The site on this bacterial DUF4926 domain-containing protein mixed acidic side chains with exposed aromatic and aliphatic ones. A binder had to cover the nonpolar surface without leaving nearby carboxylates and backbone groups short of polar partners. All structures and effects described here came from computation, with none measured in the laboratory.

Target sequence: MINQYDVVESLIDIPKENLYIGDKGTVVEDFDDNYCMVEFLQENSSIPKTVDPVPIMHKKNLKVVWKHNIKAIPK

Starting antibody Fv: VH: EVQLVQSGAEVKKPGASVKVSCKASGYSYTSYIMHWVRQAPGQGLEWIGYIIPAIGYTTYRRKFQGRVTMTADTSTSTVYMELSSLRSEDTAVYYCARNDFVIRSYSPFAYWGQGTLVTVSS VL: DVQVTQSPSSLSASVGDRVTITCRSSQSLLDSNPKKSFSWYLHKPGKAPQLLIYEASNRLSGVPDRFSGSGSGTDFTLTISSLQPEDFATYYCQQKYNKIYTFGQGTKVEIK

Backbone model:
Amino acid sequence: MINQYDVVESLIDIPKENLYIGDKGTVVEDFDDNYCMVEFLQENSSIPKTVDPVPIMHKKNLKVVWKHNIKAIPK
Amino acid sequence: EVQLVQSGAEVKKPGASVKVSCKASGYSYTSYIMHWVRQAPGQGLEWIGYIIPAIGYTTYRRKFQGRVTMTADTSTSTVYMELSSLRSEDTAVYYCARNDFVIRSYSPFAYWGQGTLVTVSS
Amino acid sequence: DVQVTQSPSSLSASVGDRVTITCRSSQSLLDSNPKKSFSWYLHKPGKAPQLLIYEASNRLSGVPDRFSGSGSGTDFTLTISSLQPEDFATYYCQQKYNKIYTFGQGTKVEIK
């Protein structure tokens, strides 16, 4: 289950966004069971690598690589 | 440059509905959040809710739940807010507002429409 | 619902004065980054509100450096280091929590 502030990895390429399989990002907003908003940053930077700085991603196309602190932030 | 242009002023009777439009022009990403905010005479700003046009997700402040409906027509870059069962307390200027990727934050409302006065009077 | 209490409700000050406006949220954002959720707006009659400060302390491009924001947790401040005549306006803080956005009630700043 993907939750807000988890670190995720893209399982798909979206070349128009400069997003590729293996790119890592942080979930900045968790909307529902299907969609979240992810921030993918340039290496060692606070600058987004993607054209949309906070693309909406379908959760099926993401894999969790690090879980945020268990103390949950209410939806 | 992004601009938000709202529909014109409305005068309504109690019990009616009003539908305000907000059209975005200029360069815009599809993943934006469009908020609606109102200000009644002599009052502060009051957030109503938002819609994410790309996925149709909406959320509303509890006091408006059941009376407000937000929709989007992505082909025309237009968002609508409909408020039903109008009362005199709903007299206000209604603003659409959205985030902007330029400031690399999704929380703040970087762009605002010019406002739409809705007057509810008998 | 989150409540955001803004103080003072109004103030009068002279040009050149230092002005401080505070907001306190009823909800603490534990171990998250609460600064990401806080913004400040300026609103003049007859105009749309305009963003001044985002993420608690970042000035929007074009905002004078006499405006500064600070704070964390539940307490946030906006400071105008040297008030100017054009700073007559009502100021609002805003907090995002759990998809809900809440404005403070506003602080009307009047120039003596």

Binder residues are marked VH or VL and numbered sequentially along each chain; unmarked residues belong to the target. At the start, the heavy-chain loops lay against F31, M37 and the stretch from V51 to I56, while VL K96 formed a salt bridge with E29.

## Candidate 1

With VH I52→A and VL L30→V, the Fv was predicted to bind better and became the working design. VL L30 had made no consistent contact, whereas the valine in CDR-L1 lay against K71 and I73 and formed a main-chain hydrogen bond with K71. VH A52 still touched F31. The pose shifted, extending the contacts of VH S31 with D52, P55 and I56 but breaking the VL K99 bond to the D30 backbone. Smaller side chains may have allowed a closer fit, though neither swap was tested alone.

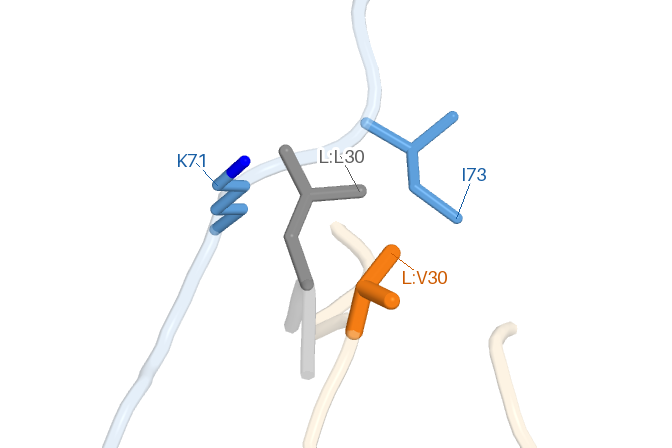
VL L30→V near K71 and I73, with the old binder laid onto the new pose (old side chain gray, new orange, target residues blue). These views use one predicted model apiece and draw its polar contacts as dashes; some don't hold up in repeat predictions, and the text doesn't count them.

## Candidate 2

VH I103→L was predicted to be tolerated, without benefit, and was not kept. Neither isomer made lasting contact from this CDR-H3 position, which probably explained the indifference.

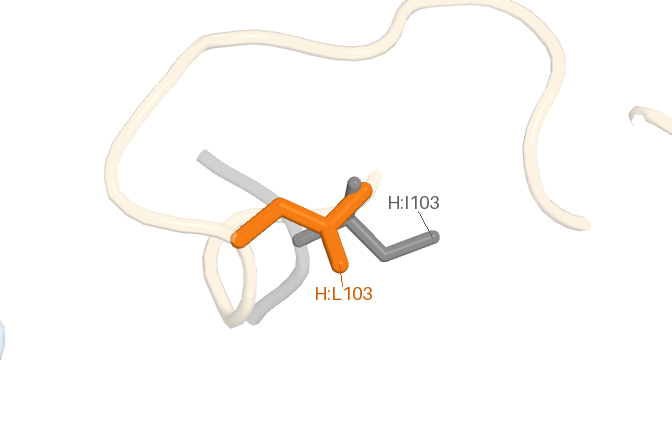
VH I103→L, with no target residue near enough to draw.

## Candidate 3

VL S28→M with VL V30→E ranked about the same, leaving the working design unchanged. The methionine added packing against I73, while the glutamate kept I73 but stopped packing against K71. Both positions retained their main-chain hydrogen bonds, suggesting that this part of CDR-L1 held on largely through its backbone.

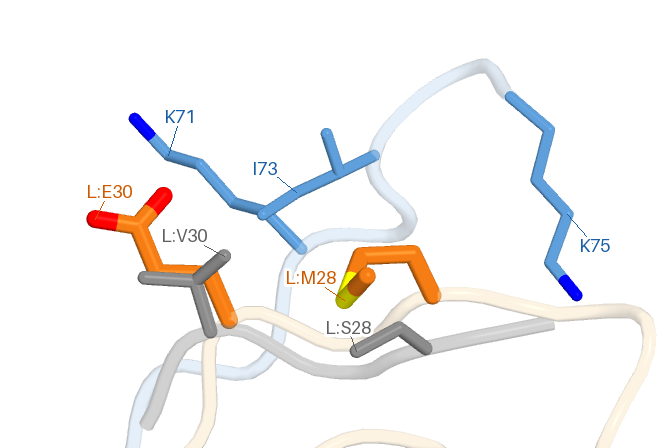
VL V30→E and VL S28→M beside K71, I73 and K75.

## Candidate 4

VH Y57→W with VL K99→R was expected to hurt and was dropped. The tryptophan reproduced the tyrosine's contacts with F31 and D32. The arginine in CDR-L3 left F31 for D30, where it formed a salt bridge and a hydrogen bond to the backbone. The pose moved, and VH S31 lost its main-chain bond to D52 and its contact with P55, which may have outweighed the new charge pair.

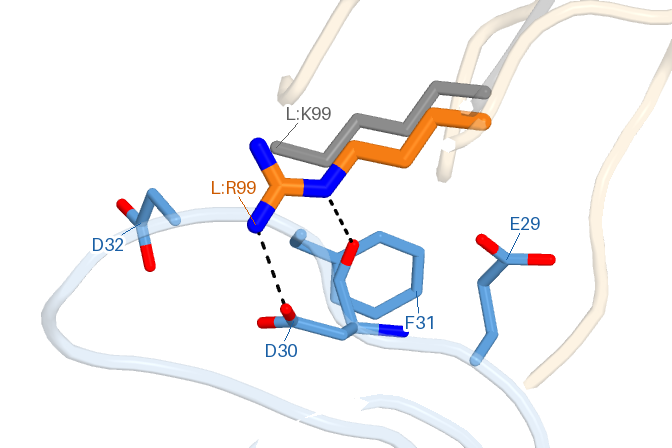
VL K99→R with E29, D30, F31 and D32.

## Candidate 5

The pair VH I33→Y and VL S32→T ranked worse. The tyrosine kept the isoleucine's packing against E29, F31 and M37 and added a hydrogen bond to E29; the threonine traded a glancing contact with H68 for packing against I70. However, VH Y50 came off F31 and VL V30 lost its bond to K71. The added bulk may have unsettled the existing fit.

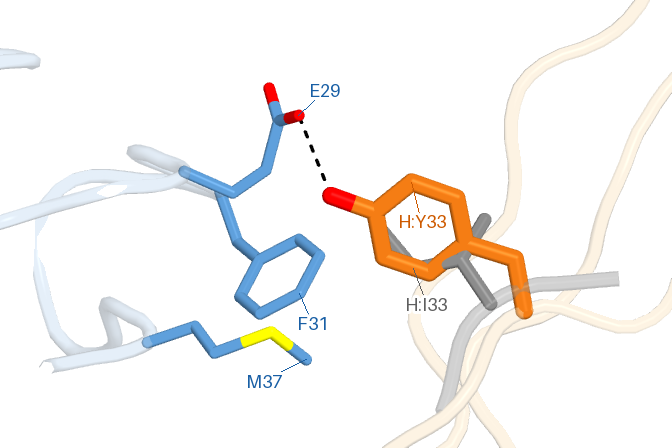
VH I33→Y among E29, F31 and M37.

## Candidate 6

VH R104→G was predicted to be neutral and was not adopted. The arginine had rested against S46, whereas glycine only grazed E39. Losing so long a side chain without a clear cost suggested that this CDR-H3 contact contributed little.

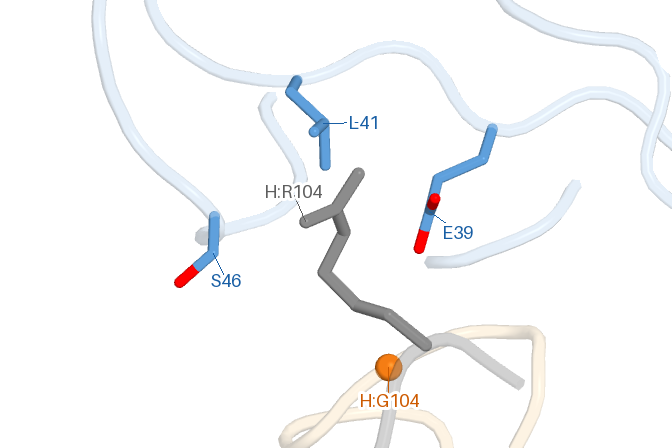
VH R104→G near E39, L41 and S46.

## Candidate 7

Combining VH S31→I with VH Y57→F gave what was expected to be a weaker binder. The CDR-H1 serine had hydrogen-bonded to D52 and the I56 backbone while touching P55 and I56; isoleucine merely lay against D52. Phenylalanine still covered F31 and D32 but lacked the bond to the F31 backbone. Each swap removed a hydroxyl, and this candidate could not separate their effects.

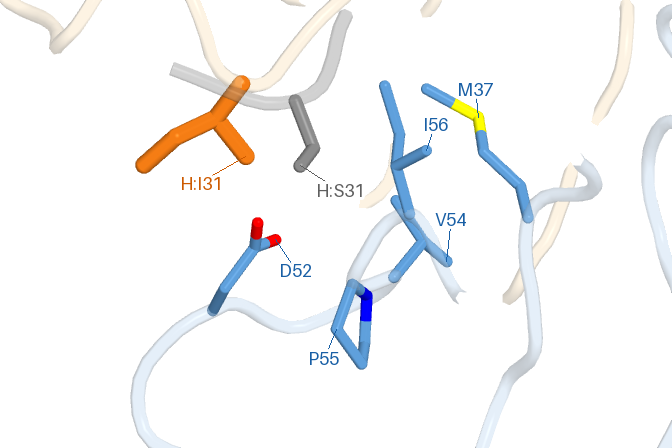
VH S31→I with M37, D52, V54, P55 and I56.

## Candidate 8

On its own, VH Y57→L was predicted to be damaging. Leucine kept this CDR-H2 position in contact with F31 and D32 but gave up the hydrogen bond to the F31 backbone. The cost could have come from that bond, from losing a flat ring suited to F31, or from both.

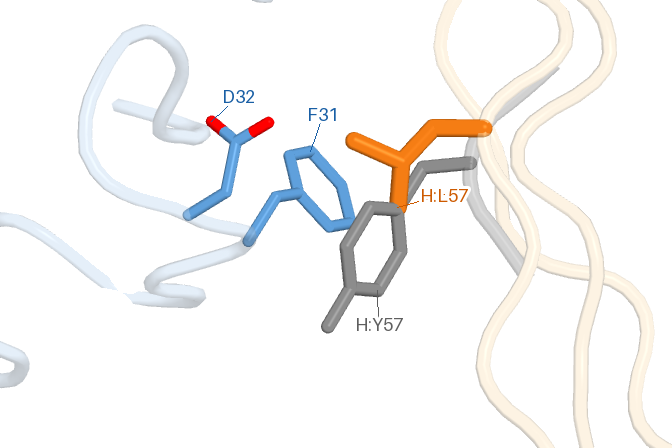
VH Y57→L beside F31 and D32.

## Candidate 9

VH Y57→F with VL S28→R ranked better, and both entered the working design. Phenylalanine again preserved the packing without the hydrogen bond. The arginine kept the main-chain bond with I73 and reached K75, presumably through its aliphatic stem, since both side chains are positive. Neither swap could be credited alone, but comparison with the leucine suggested that the ring at VH 57 mattered more than the hydroxyl.

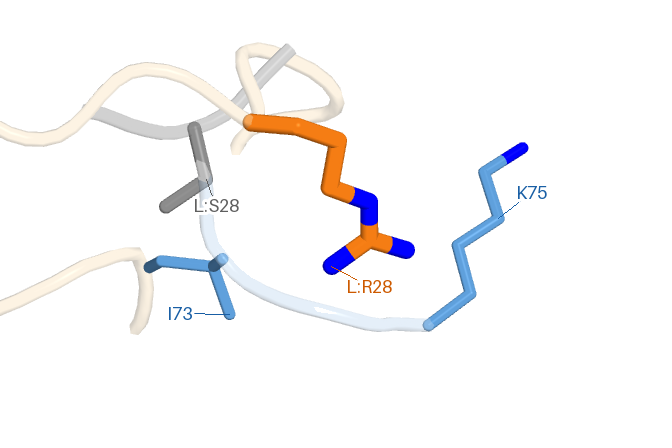
VL S28→R next to I73 and K75.

## Candidate 10

VH S31→R with VH F101→D was predicted to bind far worse. The arginine lost all the serine's hydrogen bonds and only brushed the target. In CDR-H3, the aspartate kept P53 but lost V54, placing a charge where a ring had covered nonpolar surface. VH Y29 also withdrew from D52 and P53. Both swaps plausibly disrupted the hold on this target loop.

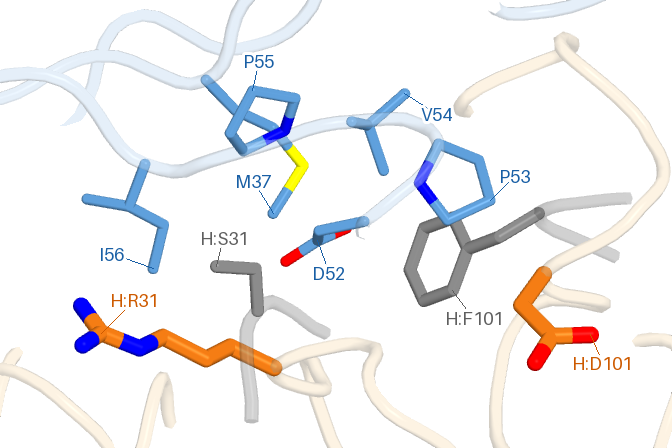
VH S31→R and VH F101→D with M37 and the stretch from D52 to I56.

## Candidate 11

VH T30→P was predicted to be advantageous and was carried forward. Both residues made only marginal contact with D52, so the gain appeared indirect. Neighboring VH S31 recovered its main-chain bond to D52, and VH I55 its packing against I56, both lost in candidate 9. Proline restricts the backbone and may have held CDR-H1 in a suitable shape.

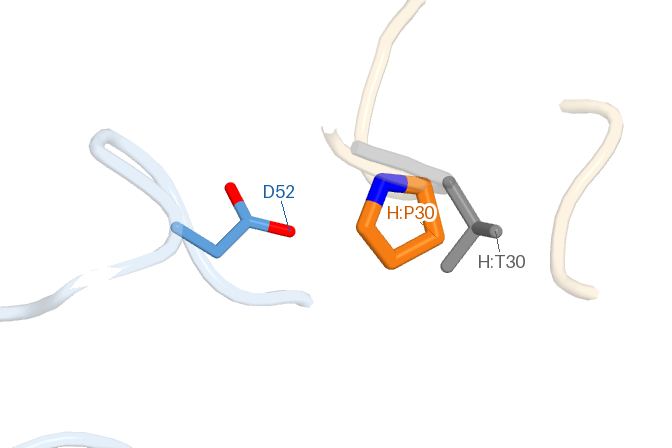
VH T30→P near D52.

## Candidate 12

VL L29→F ranked worse than the updated working design. Leucine had sat against A72, whereas the larger ring lay against I70. Across the interface, VH F101 lost M37 and V54, suggesting that extra bulk in CDR-L1 disturbed the seating of the heavy chain.

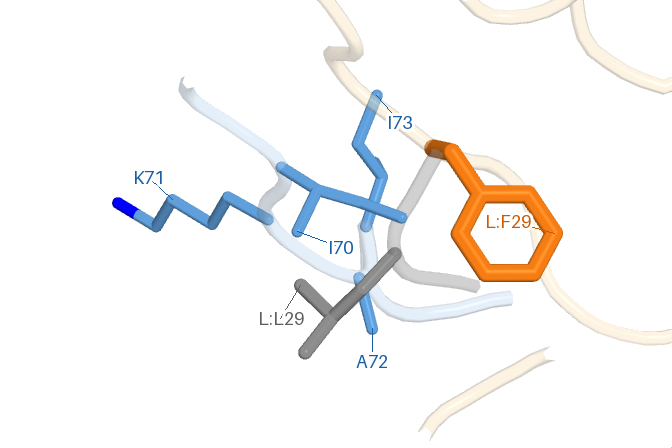
VL L29→F along I70, K71, A72 and I73.

## Candidate 13

VH I33→V with VL N33→D was expected neither to help nor to hurt, and the working design stood. The shorter valine kept F31 but no longer reached E29 or M37, while VH Y106 gained a possibly compensating contact with Y5. At VL 33, amide and acid alike scarcely met H68.

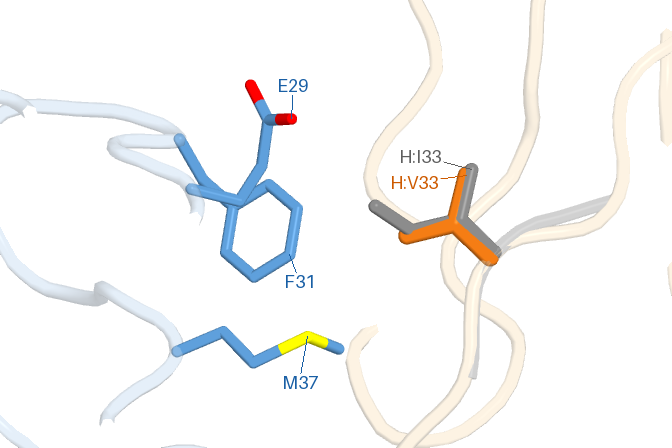
VH I33→V with E29, F31 and M37.

## Candidate 14

The Fv carrying VH Y29→N and VH S105→K was predicted to bind worse. The CDR-H1 tyrosine had spanned V51, D52 and P53, of which asparagine retained only P53. The serine had skimmed E39, and the lysine found no stable partner despite that nearby acid. Lost aromatic coverage was a likely cause, though it was not isolated.

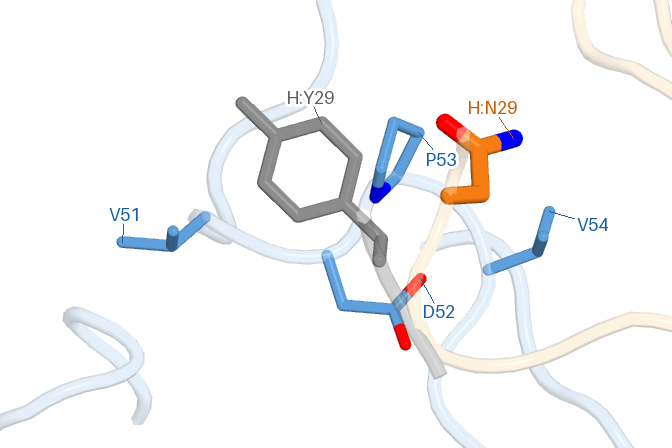
VH Y29→N beside V51, D52, P53 and V54.

## Candidate 15

VH P30→T with VL L29→F was expected to hurt. The restored threonine made no persistent contact. This time the phenylalanine touched I70, K71 and A72, yet VH F101 again lost M37. Broader local packing brought no net benefit, in line with the separate comparisons in candidates 11 and 12.

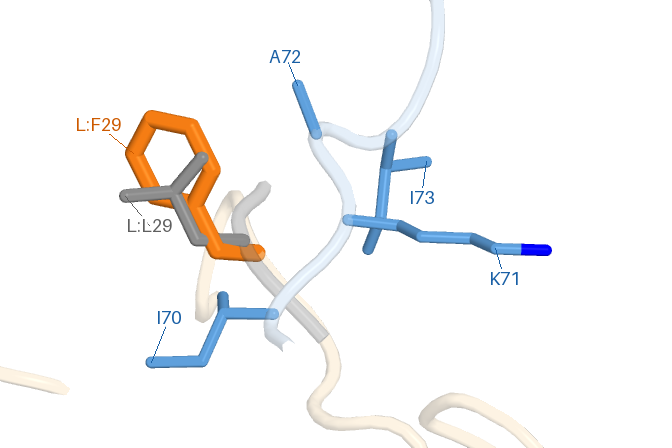
VL L29→F with the stretch from I70 to I73.

## Candidate 16

VH F57→S with VH R104→Y ranked far worse. Serine hardly reached F31 and left D32, while the tyrosine lost the arginine's contact with S46 and found no other. VH Y50 also lost its hydrogen bond and packing with E29. Because glycine had been tolerated at VH 104, removal of the VH 57 ring was the likelier cause, although a penalty from the tyrosine remained possible.

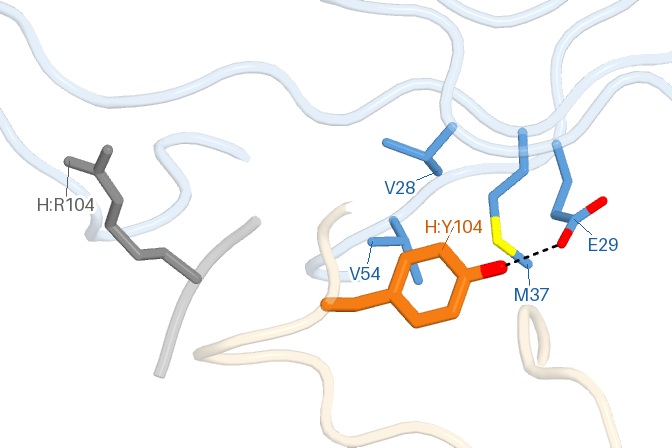
VH R104→Y with V28, E29, M37 and V54, the old binder laid onto the new pose.

## Candidate 17

VH S105→P ranked level with the working design and was not retained. Proline replaced a faint contact with E39 by packing against V28, and VH R104 gained a salt bridge with E39. The contacts did not explain why these additions brought no advantage.

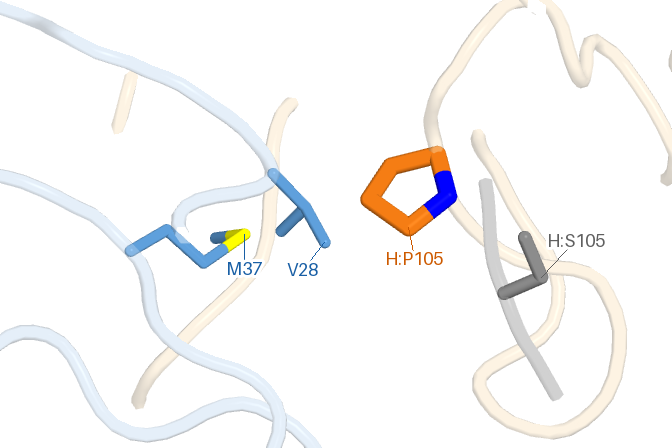
VH S105→P near V28 and M37, the old binder laid onto the new pose.

## Candidate 18

VH S31→W was predicted to be severely damaging. Tryptophan made no lasting contact, forfeiting the serine's interactions with D52, P55 and I56, and VH Y29 came away from V51 and D52. Together with the isoleucine and arginine candidates, this single swap pointed to a tight position suited to a small hydrogen-bonding residue.

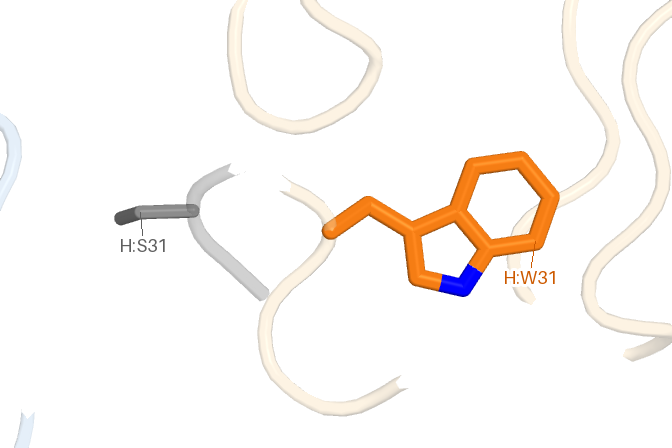
VH S31→W, the old binder laid onto the new pose, with no target residue near enough to draw.

## The final design and the target's preferences

Candidate 11 was the best overall and ranked far better than the start, with a confidently predicted interface. It carried VH T30→P, VH I52→A, VH Y57→F, VL S28→R and VL L30→V.

Final sequence: VH: EVQLVQSGAEVKKPGASVKVSCKASGYSYPSYIMHWVRQAPGQGLEWIGYIAPAIGFTTYRRKFQGRVTMTADTSTSTVYMELSSLRSEDTAVYYCARNDFVIRSYSPFAYWGQGTLVTVSS VL: DVQVTQSPSSLSASVGDRVTITCRSSQRLVDSNPKKSFSWYLHKPGKAPQLLIYEASNRLSGVPDRFSGSGSGTDFTLTISSLQPEDFATYYCQQKYNKIYTFGQGTKVEIK

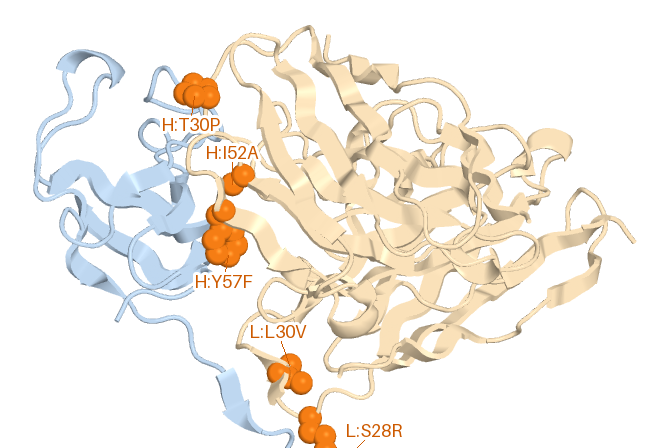
The final complex, with the target pale blue, the binder pale orange and side chains that differ from the start as orange spheres.

Along V51 to I56, the predictions favored a small polar serine at VH 31, supported by proline at VH 30 and flanked by the rings of VH Y29 and VH F101. Around F31, they favored phenylalanine at VH 57, a modest aliphatic residue at VH 33 and, as part of a paired swap, alanine at VH 52. In the final model, E29 was met by a salt bridge from VL K96 and hydrogen bonds from VH Y50, VH Y106 and VL Y101, none of which was varied.

Along N69 to I73, the favored arrangement was main-chain pairing with CDR-L1, with leucine at VL 29 and more latitude at VL 28 and VL 30. VH 103 to 105 accepted several swaps without gain. The predictions argued against enlarging VH S31 or VL L29, replacing the contacting rings with smaller or polar side chains, and adding a local bond at the expense of contacts elsewhere.